Researcher: The target is a type II toxin-antitoxin system HicA family toxin from the DPANN group, with the sequence: MRLTPIDANRLVKVLGLIGYFPVRQRGSHLILENQQTRKITVVPMRGKDVGVGLLGMILKEVGLSKEEYHRLLVKV

The starting nanobody is: QLQLVESGGGLVQAGGSMRLSCAASRNIDYIEMGWHRQAPGKQRELVAKIIFVITDYADSVKGRFTISRDNTKNTVYLQMNSLKVEDTAVYYCAAYDYSEARYYWGQGTQVTVSS

Modelled complex:
């Protein structure tokens, strides 16, 4: 399945399902931390959507395949 | 686990102002708080939400409504200015706990805007 732009708020919820929780903010950017691995990812909340390019980079950073991402997306 | 109690609703004339409050039963520092509304015959819609200091608003209320929070009181507010008849709805407080991946909802408070 291919990636399409996603609402930033939905993406944050998807990342929450794999353990990335909001821990602080920097301007319009939400800083998420995985509590088990201590890894960080950042979601820009300004505007409506996170584009395909940035989405792909975030998914790679957090270790989600496109298949796993789409499965989780149904839950949010 | 998390109870939400709204207050402040009622009848107001168009052009007027009203402030809604939502008291939470526990700490909301890391909780996404929000207000949704449901007019008769319509689906519930997001009005405003806040996580830390990052806010988001429905286009229909931008510039007129302001969401805020007082974490020392575990309370979130919705300041509604320049009210329109179209703002008439039941307003619900919502909390999304990312660690539980679930929503909690209040009972709702009626806001009626008369012309």

Modeller: Every structure and binding change here comes from a computer prediction, not from a laboratory measurement.

Researcher: Numbering each chain sequentially, what do the binder edits I to Q at position 54 in CDR2 and Y to V at position 98 in CDR3 do?

Modeller: Predicted binding is weaker, so the starting design remains the parent sequence. Binder I54 rests against target Q25, L30 and M45, and binder Y98 against target V12, K13 and P22. The variant cannot be placed reliably, but a polar glutamine and a short valine probably cover these largely nonpolar patches less well.

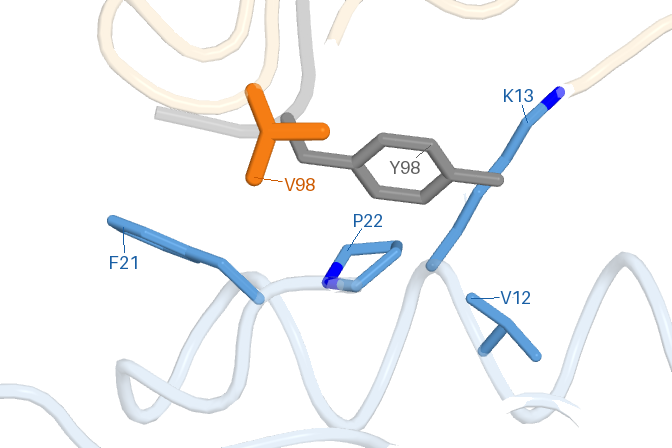
Y to V at position 98 is overlaid on the parent pose near target V12, K13, F21 and P22, with the old side chain gray, the new one orange and target residues blue. Each close-up shows one of several predicted models, with close polar atoms joined by dashes; only those that persist from model to model count as bonds in the text.

Researcher: What about Y to R at position 96 and A to L at position 101, both in CDR3?

Modeller: That variant underperforms in silico. Binder Y96 lies against target K13, while binder A101 grazes target L17. The new contacts are uncertain, though arginine would bring a positive charge close to the lysine, which may repel it.

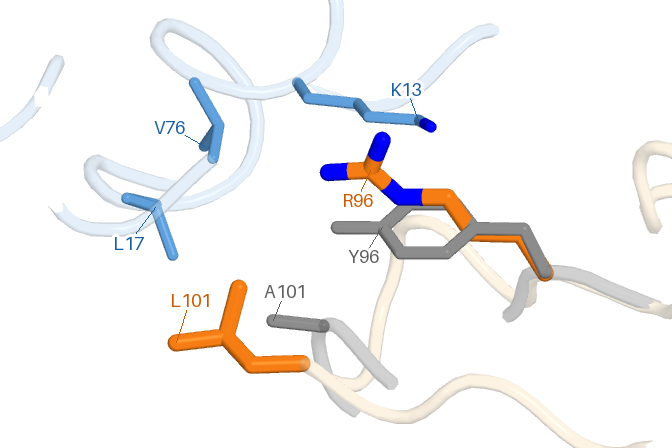
Y to R at position 96 and A to L at position 101 are overlaid on the parent pose near target K13, L17 and V76.

Researcher: And I to F at position 51, S to E at position 99 and A to K at position 101?

Modeller: Together they are predicted to impair binding. In CDR2, I51 meets target P22 and L30; in CDR3, S99 meets target F21. With no dependable pose for the variant, extra bulk and new charges beside hydrophobic residues are both possible causes.

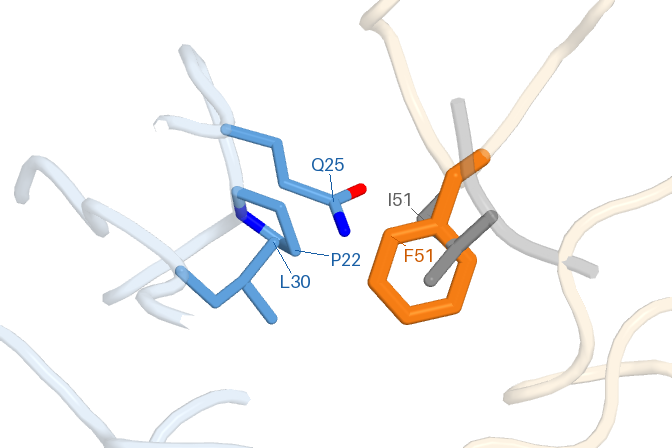
I to F at position 51 appears with target P22, Q25 and L30.

Researcher: How does E to A at position 32, in CDR1, fare with V to I at position 53?

Modeller: It comes out behind in the prediction. Binder E32 only brushes target N9 and K13, and binder V53 leans on target Q25. Removing an acid near a lysine could cost some attraction, but the variant's placement is too uncertain to tell.

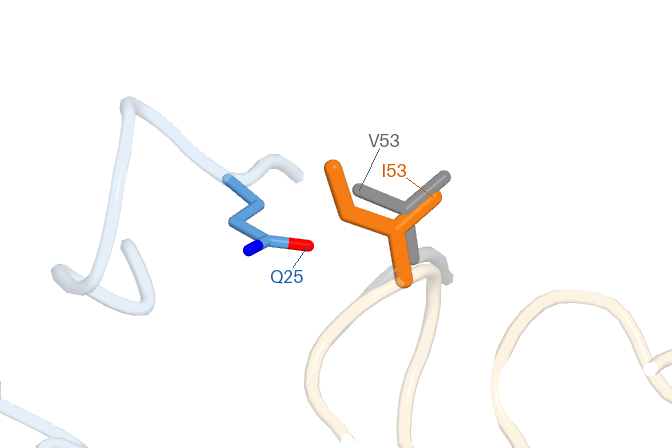
V to I at position 53 is shown beside target Q25.

Researcher: Suppose E to A at position 32 comes with Y to F at position 98 and S to T at position 99?

Modeller: Predicted binding is reduced. Besides losing the acid, the binder gives up the hydroxyl of Y98 and gains a methyl group beside target F21. No trustworthy pose emerges, so the contacts cannot show which edit matters.

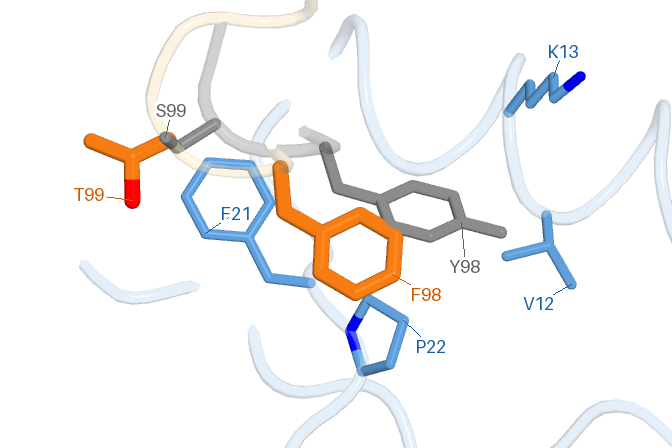
Y to F at position 98 and S to T at position 99 are overlaid on the parent pose near target V12, K13, F21 and P22.

Researcher: What follows from Y to A at position 96 and S to F at position 99?

Modeller: The pair underperforms in silico. Alanine removes the ring lying against target K13, while phenylalanine may crowd target F21. Both are inferences, since the variant's position is unresolved.

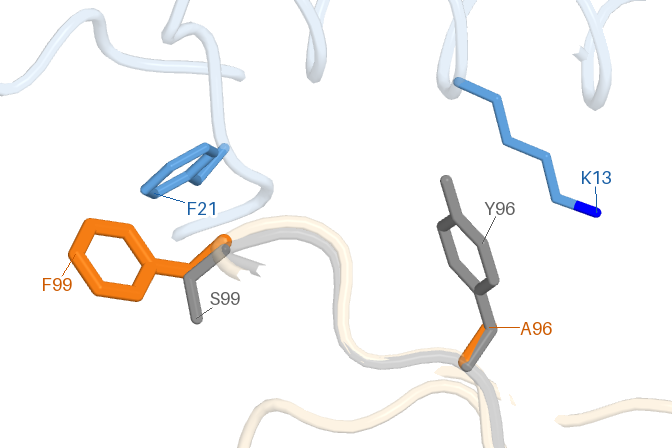
S to F at position 99 and Y to A at position 96 are overlaid on the parent pose near target K13 and F21.

Researcher: What about I to V at position 51 and F to T at position 52, in CDR2?

Modeller: This variant comes out ahead in the prediction and becomes the parent sequence. Binder I51 contacts target P22 and L30, and binder F52 spans the target strand from P22 to Q25, plus L30. With the smaller side chains the pose shifts, and both settle against target F21.

Binder Y30 also moves from target V23 to F21 and Q35, and binder I54 gains target R24. Binder K49 loses its hydrogen bond to target N9, and binder V53 leaves target Q25. Less bulk may let the loop seat better, though neither edit can be credited alone.

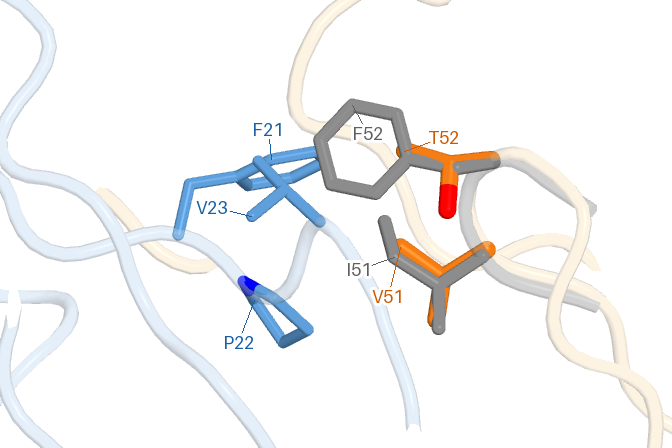
F to T at position 52 and I to V at position 51 appear near target F21, P22 and V23, with the old binder laid onto the new pose.

Researcher: And D to E at position 56 with Y to D at position 103?

Modeller: Predicted binding is improved, and both edits carry forward. Neither residue at position 56, in CDR2, keeps a lasting contact. In CDR3, Y103 skims target K13, whereas D103 makes no consistent contact. Elsewhere, binder T52 gains packing against target V23. Added negative charge might suit the nearby lysine, but the direct contacts do not explain the gain.

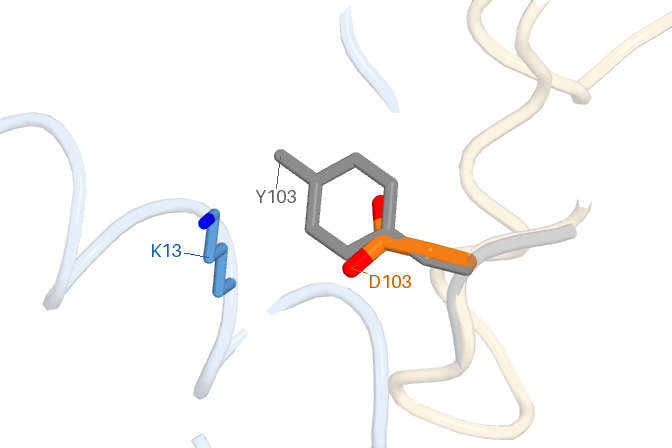
Y to D at position 103 is shown with target K13.

Researcher: What do T to A at position 52 and Y to N at position 98 do?

Modeller: Predicted binding is far weaker. In the parent sequence, T52 hydrogen bonds to the backbone of target P22, and Y98 covers target V12, K13, G16, F21 and P22, bridging helix and strand. The variant has no reliable pose, but alanine lacks threonine's hydroxyl and asparagine lacks tyrosine's broad ring, so both sites probably suffer.

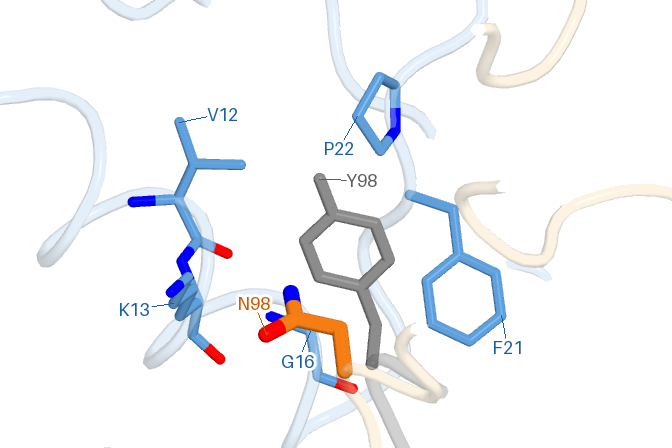
Y to N at position 98 is overlaid on the parent pose near target V12, K13, G16, F21 and P22.

Researcher: How about T to V at position 52 with A to Y at position 101?

Modeller: It falls far behind in the prediction, with no clear placement. Valine keeps threonine's shape but cannot make its side-chain hydrogen bond. Binder A101 sits just within reach of target L17, K75 and V76, where a tyrosine may not fit. Either could account for the loss.

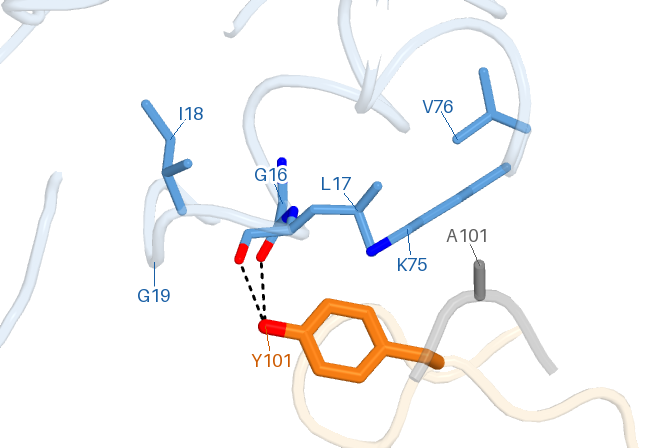
A to Y at position 101 appears with target G16, L17, I18, G19, K75 and V76.

Researcher: And T to F at position 52, I to L at position 54 and Y to P at position 96?

Modeller: These are predicted to impair binding greatly. The new geometry is uncertain, but restoring phenylalanine removes the hydroxyl near target P22. Leucine changes the branching where binder I54 meets target P22, R24 and Q25, and proline removes the ring beside target K13 while possibly distorting CDR3.

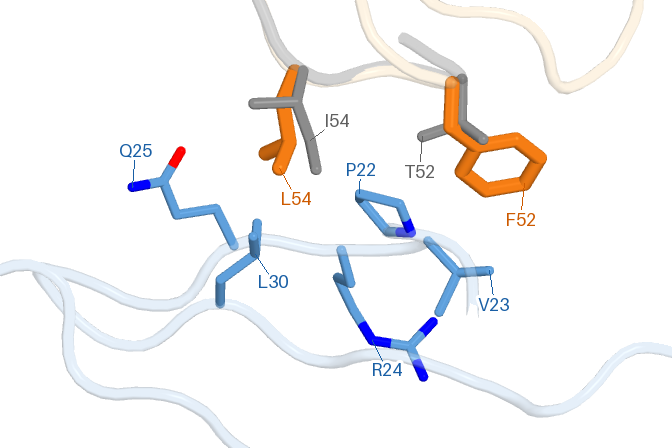
I to L at position 54 and T to F at position 52 are overlaid on the parent pose near target P22 to Q25 and L30.

Researcher: What happens with D to E at position 29, Y to R at position 30 and T to I at position 55?

Modeller: The variant outperforms the parent sequence in silico and replaces it. In CDR1, R30 keeps the tyrosine's packing against target F21 and Q35 and adds a hydrogen bond to Q35. Binder E29 now grazes target F21, while position 55 in CDR2 has no stable contact before or after. Arginine's long stem and polar tip plausibly suit a ring beside an amide, though its effect is not isolated.

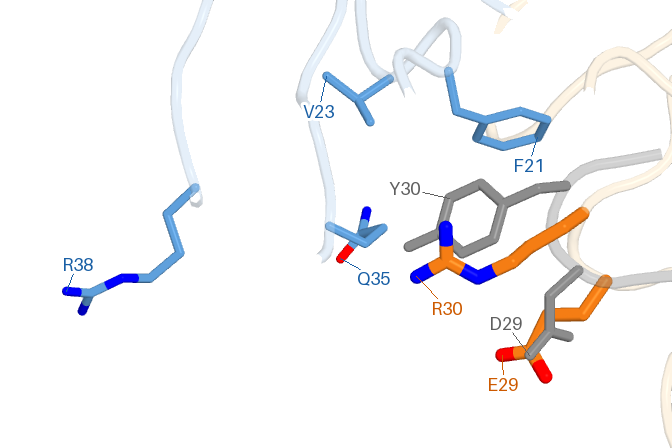
Y to R at position 30 and D to E at position 29 appear with target F21, V23, Q35 and R38.

Researcher: What about E to L at position 29, I to V at position 31 and Y to H at position 96?

Modeller: Predicted binding is sharply reduced. Binder positions 29 and 31 still brush target F21, and H96 lies against target K13 as the tyrosine does. The contacts leave this large drop unexplained.

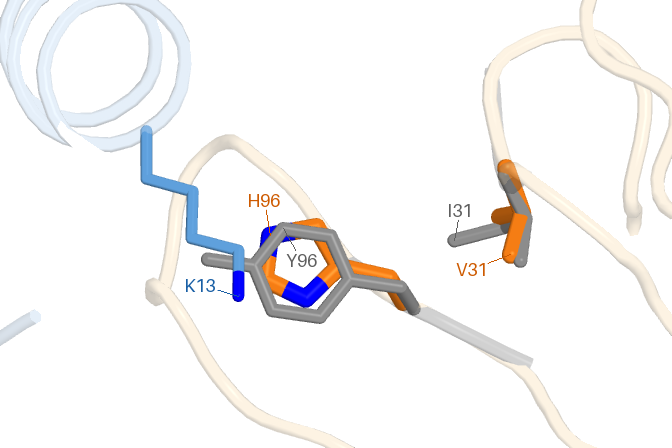
Y to H at position 96 and I to V at position 31 are shown with target K13.

Researcher: How do R to H at position 30 and Y to F at position 98 fare?

Modeller: They underperform by a wide margin in silico. Binder H30 still meets target F21 and Q35 but loses the hydrogen bond. Binder F98 keeps target F21 and P22 while trading V12 for G16, and binder I54 loses target Q25. Histidine's shorter reach or the missing tyrosine hydroxyl could be responsible.

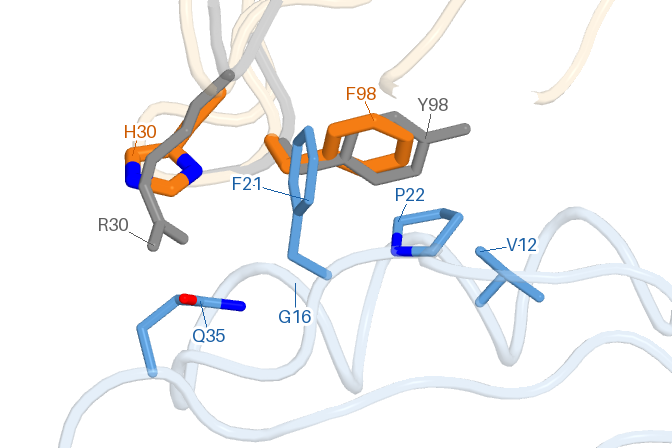
Y to F at position 98 and R to H at position 30 appear with target V12, G16, F21, P22 and Q35.

Researcher: And V to F at position 51 with I to E at position 54?

Modeller: Predicted binding is much weaker, and the pose is undetermined. Binder V51 sits against target F21, where a ring may be too large. Glutamate might seem a match for target R24, but it replaces a hydrophobic side chain lying along the strand, and burying a charge there could be costly.

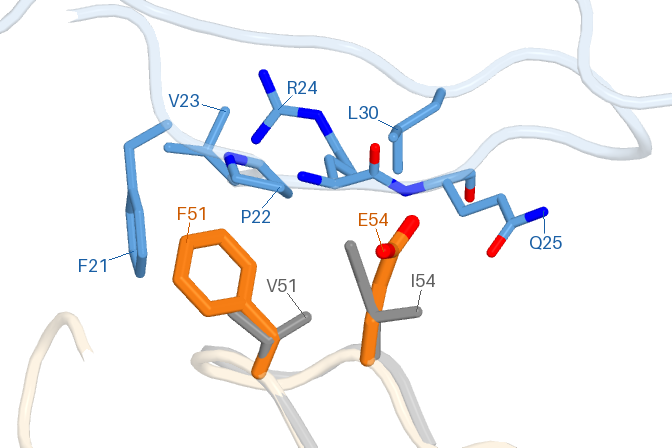
I to E at position 54 and V to F at position 51 are overlaid on the parent pose near target F21 to Q25 and L30.

Researcher: What do T to Y at position 52 and I to V at position 54 change?

Modeller: The variant comes out far behind in the prediction. Binder Y52 keeps target V23 but loses F21 and the backbone hydrogen bond to P22. Binder V54 holds target R24 and Q25 while exchanging P22 for L30. Tyrosine's hydroxyl probably sits too far out to stand in for threonine's.

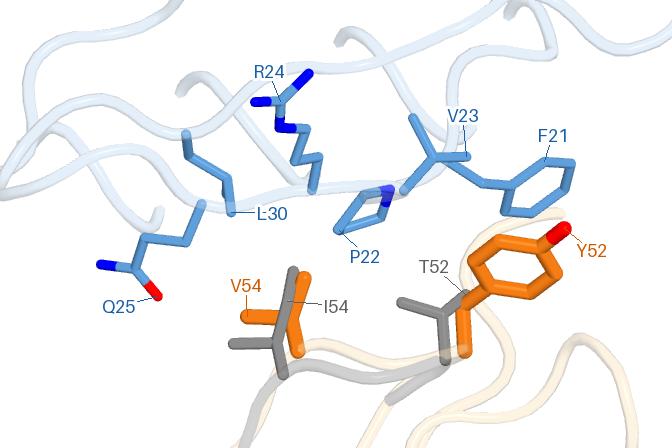
I to V at position 54 and T to Y at position 52 appear with target F21 to Q25 and L30.

Researcher: Suppose the edits are R to Q at position 30 and Y to N at position 98?

Modeller: Predicted binding is greatly reduced. No reliable pose shows the new contacts, but glutamine may fall short of target Q35, and asparagine offers little surface to target V12, F21 and P22.

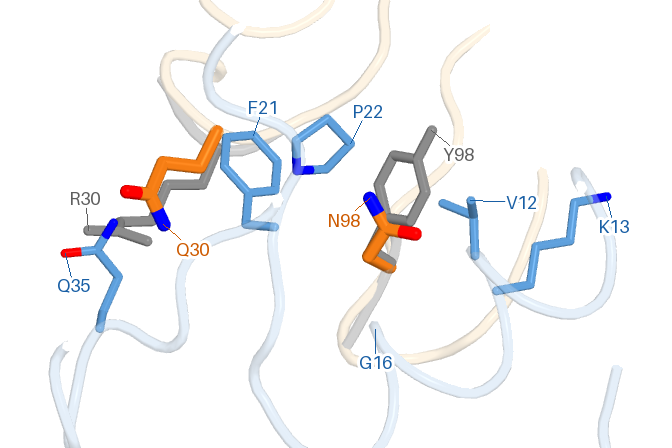
Y to N at position 98 and R to Q at position 30 are overlaid on the parent pose near target V12, K13, G16, F21, P22 and Q35.

Researcher: And R to Y at position 30 with T to F at position 52?

Modeller: That pair underperforms heavily in silico. Both edits restore starting residues, replacing the side chains that hydrogen bond to target Q35 and the P22 backbone. Losing those bonds is a plausible cause, although the variant cannot be positioned with confidence.

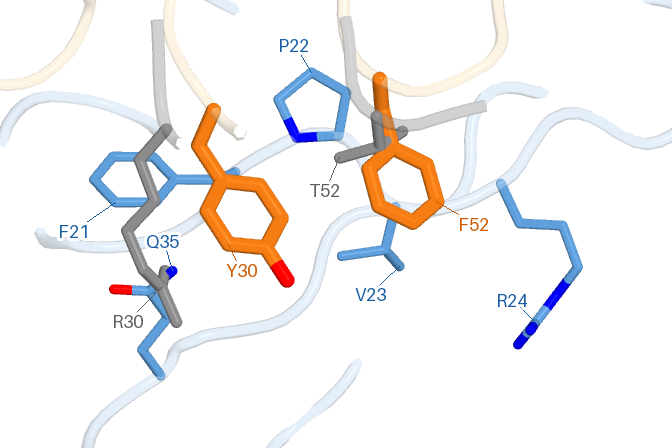
T to F at position 52 and R to Y at position 30 appear with target F21 to R24 and Q35.

Researcher: Which design is best overall?

Modeller: It is the one carrying E29, R30, V51, T52, I55, E56 and D103. Its predicted binding is far stronger than the starting design's, and its interface is modelled with confidence. Its sequence is: QLQLVESGGGLVQAGGSMRLSCAASRNIERIEMGWHRQAPGKQRELVAKIVTVIIEYADSVKGRFTISRDNTKNTVYLQMNSLKVEDTAVYYCAAYDYSEARDYWGQGTQVTVSS

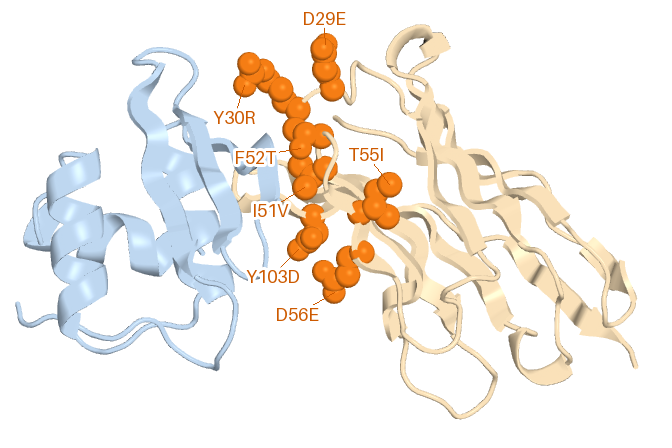
The whole final complex shows the target in pale blue, the binder in pale orange and side chains that differ from the start as orange spheres.

Researcher: What does this target want from a binder?

Modeller: The predictions favor close packing around target F21 and its strand, supported by well-placed hydrogen bonds. On the binder, that means arginine at 30 reaching target Q35, a compact valine at 51 against target F21, threonine at 52 bonding to the target's P22 backbone, and a hydrophobic isoleucine at 54 along the strand. Toward the target helix, they favor tyrosine at 96 against K13, tyrosine at 98 spanning V12, F21 and P22, and a small alanine at 101 beside L17.

They disfavor aromatic bulk at binder positions 51 and 52, losing the hydroxyl at 52, polar or charged residues at 54, larger residues at 101, and replacing R30, Y96 or Y98. Every variant combines edits, so each preference for a single position remains an inference.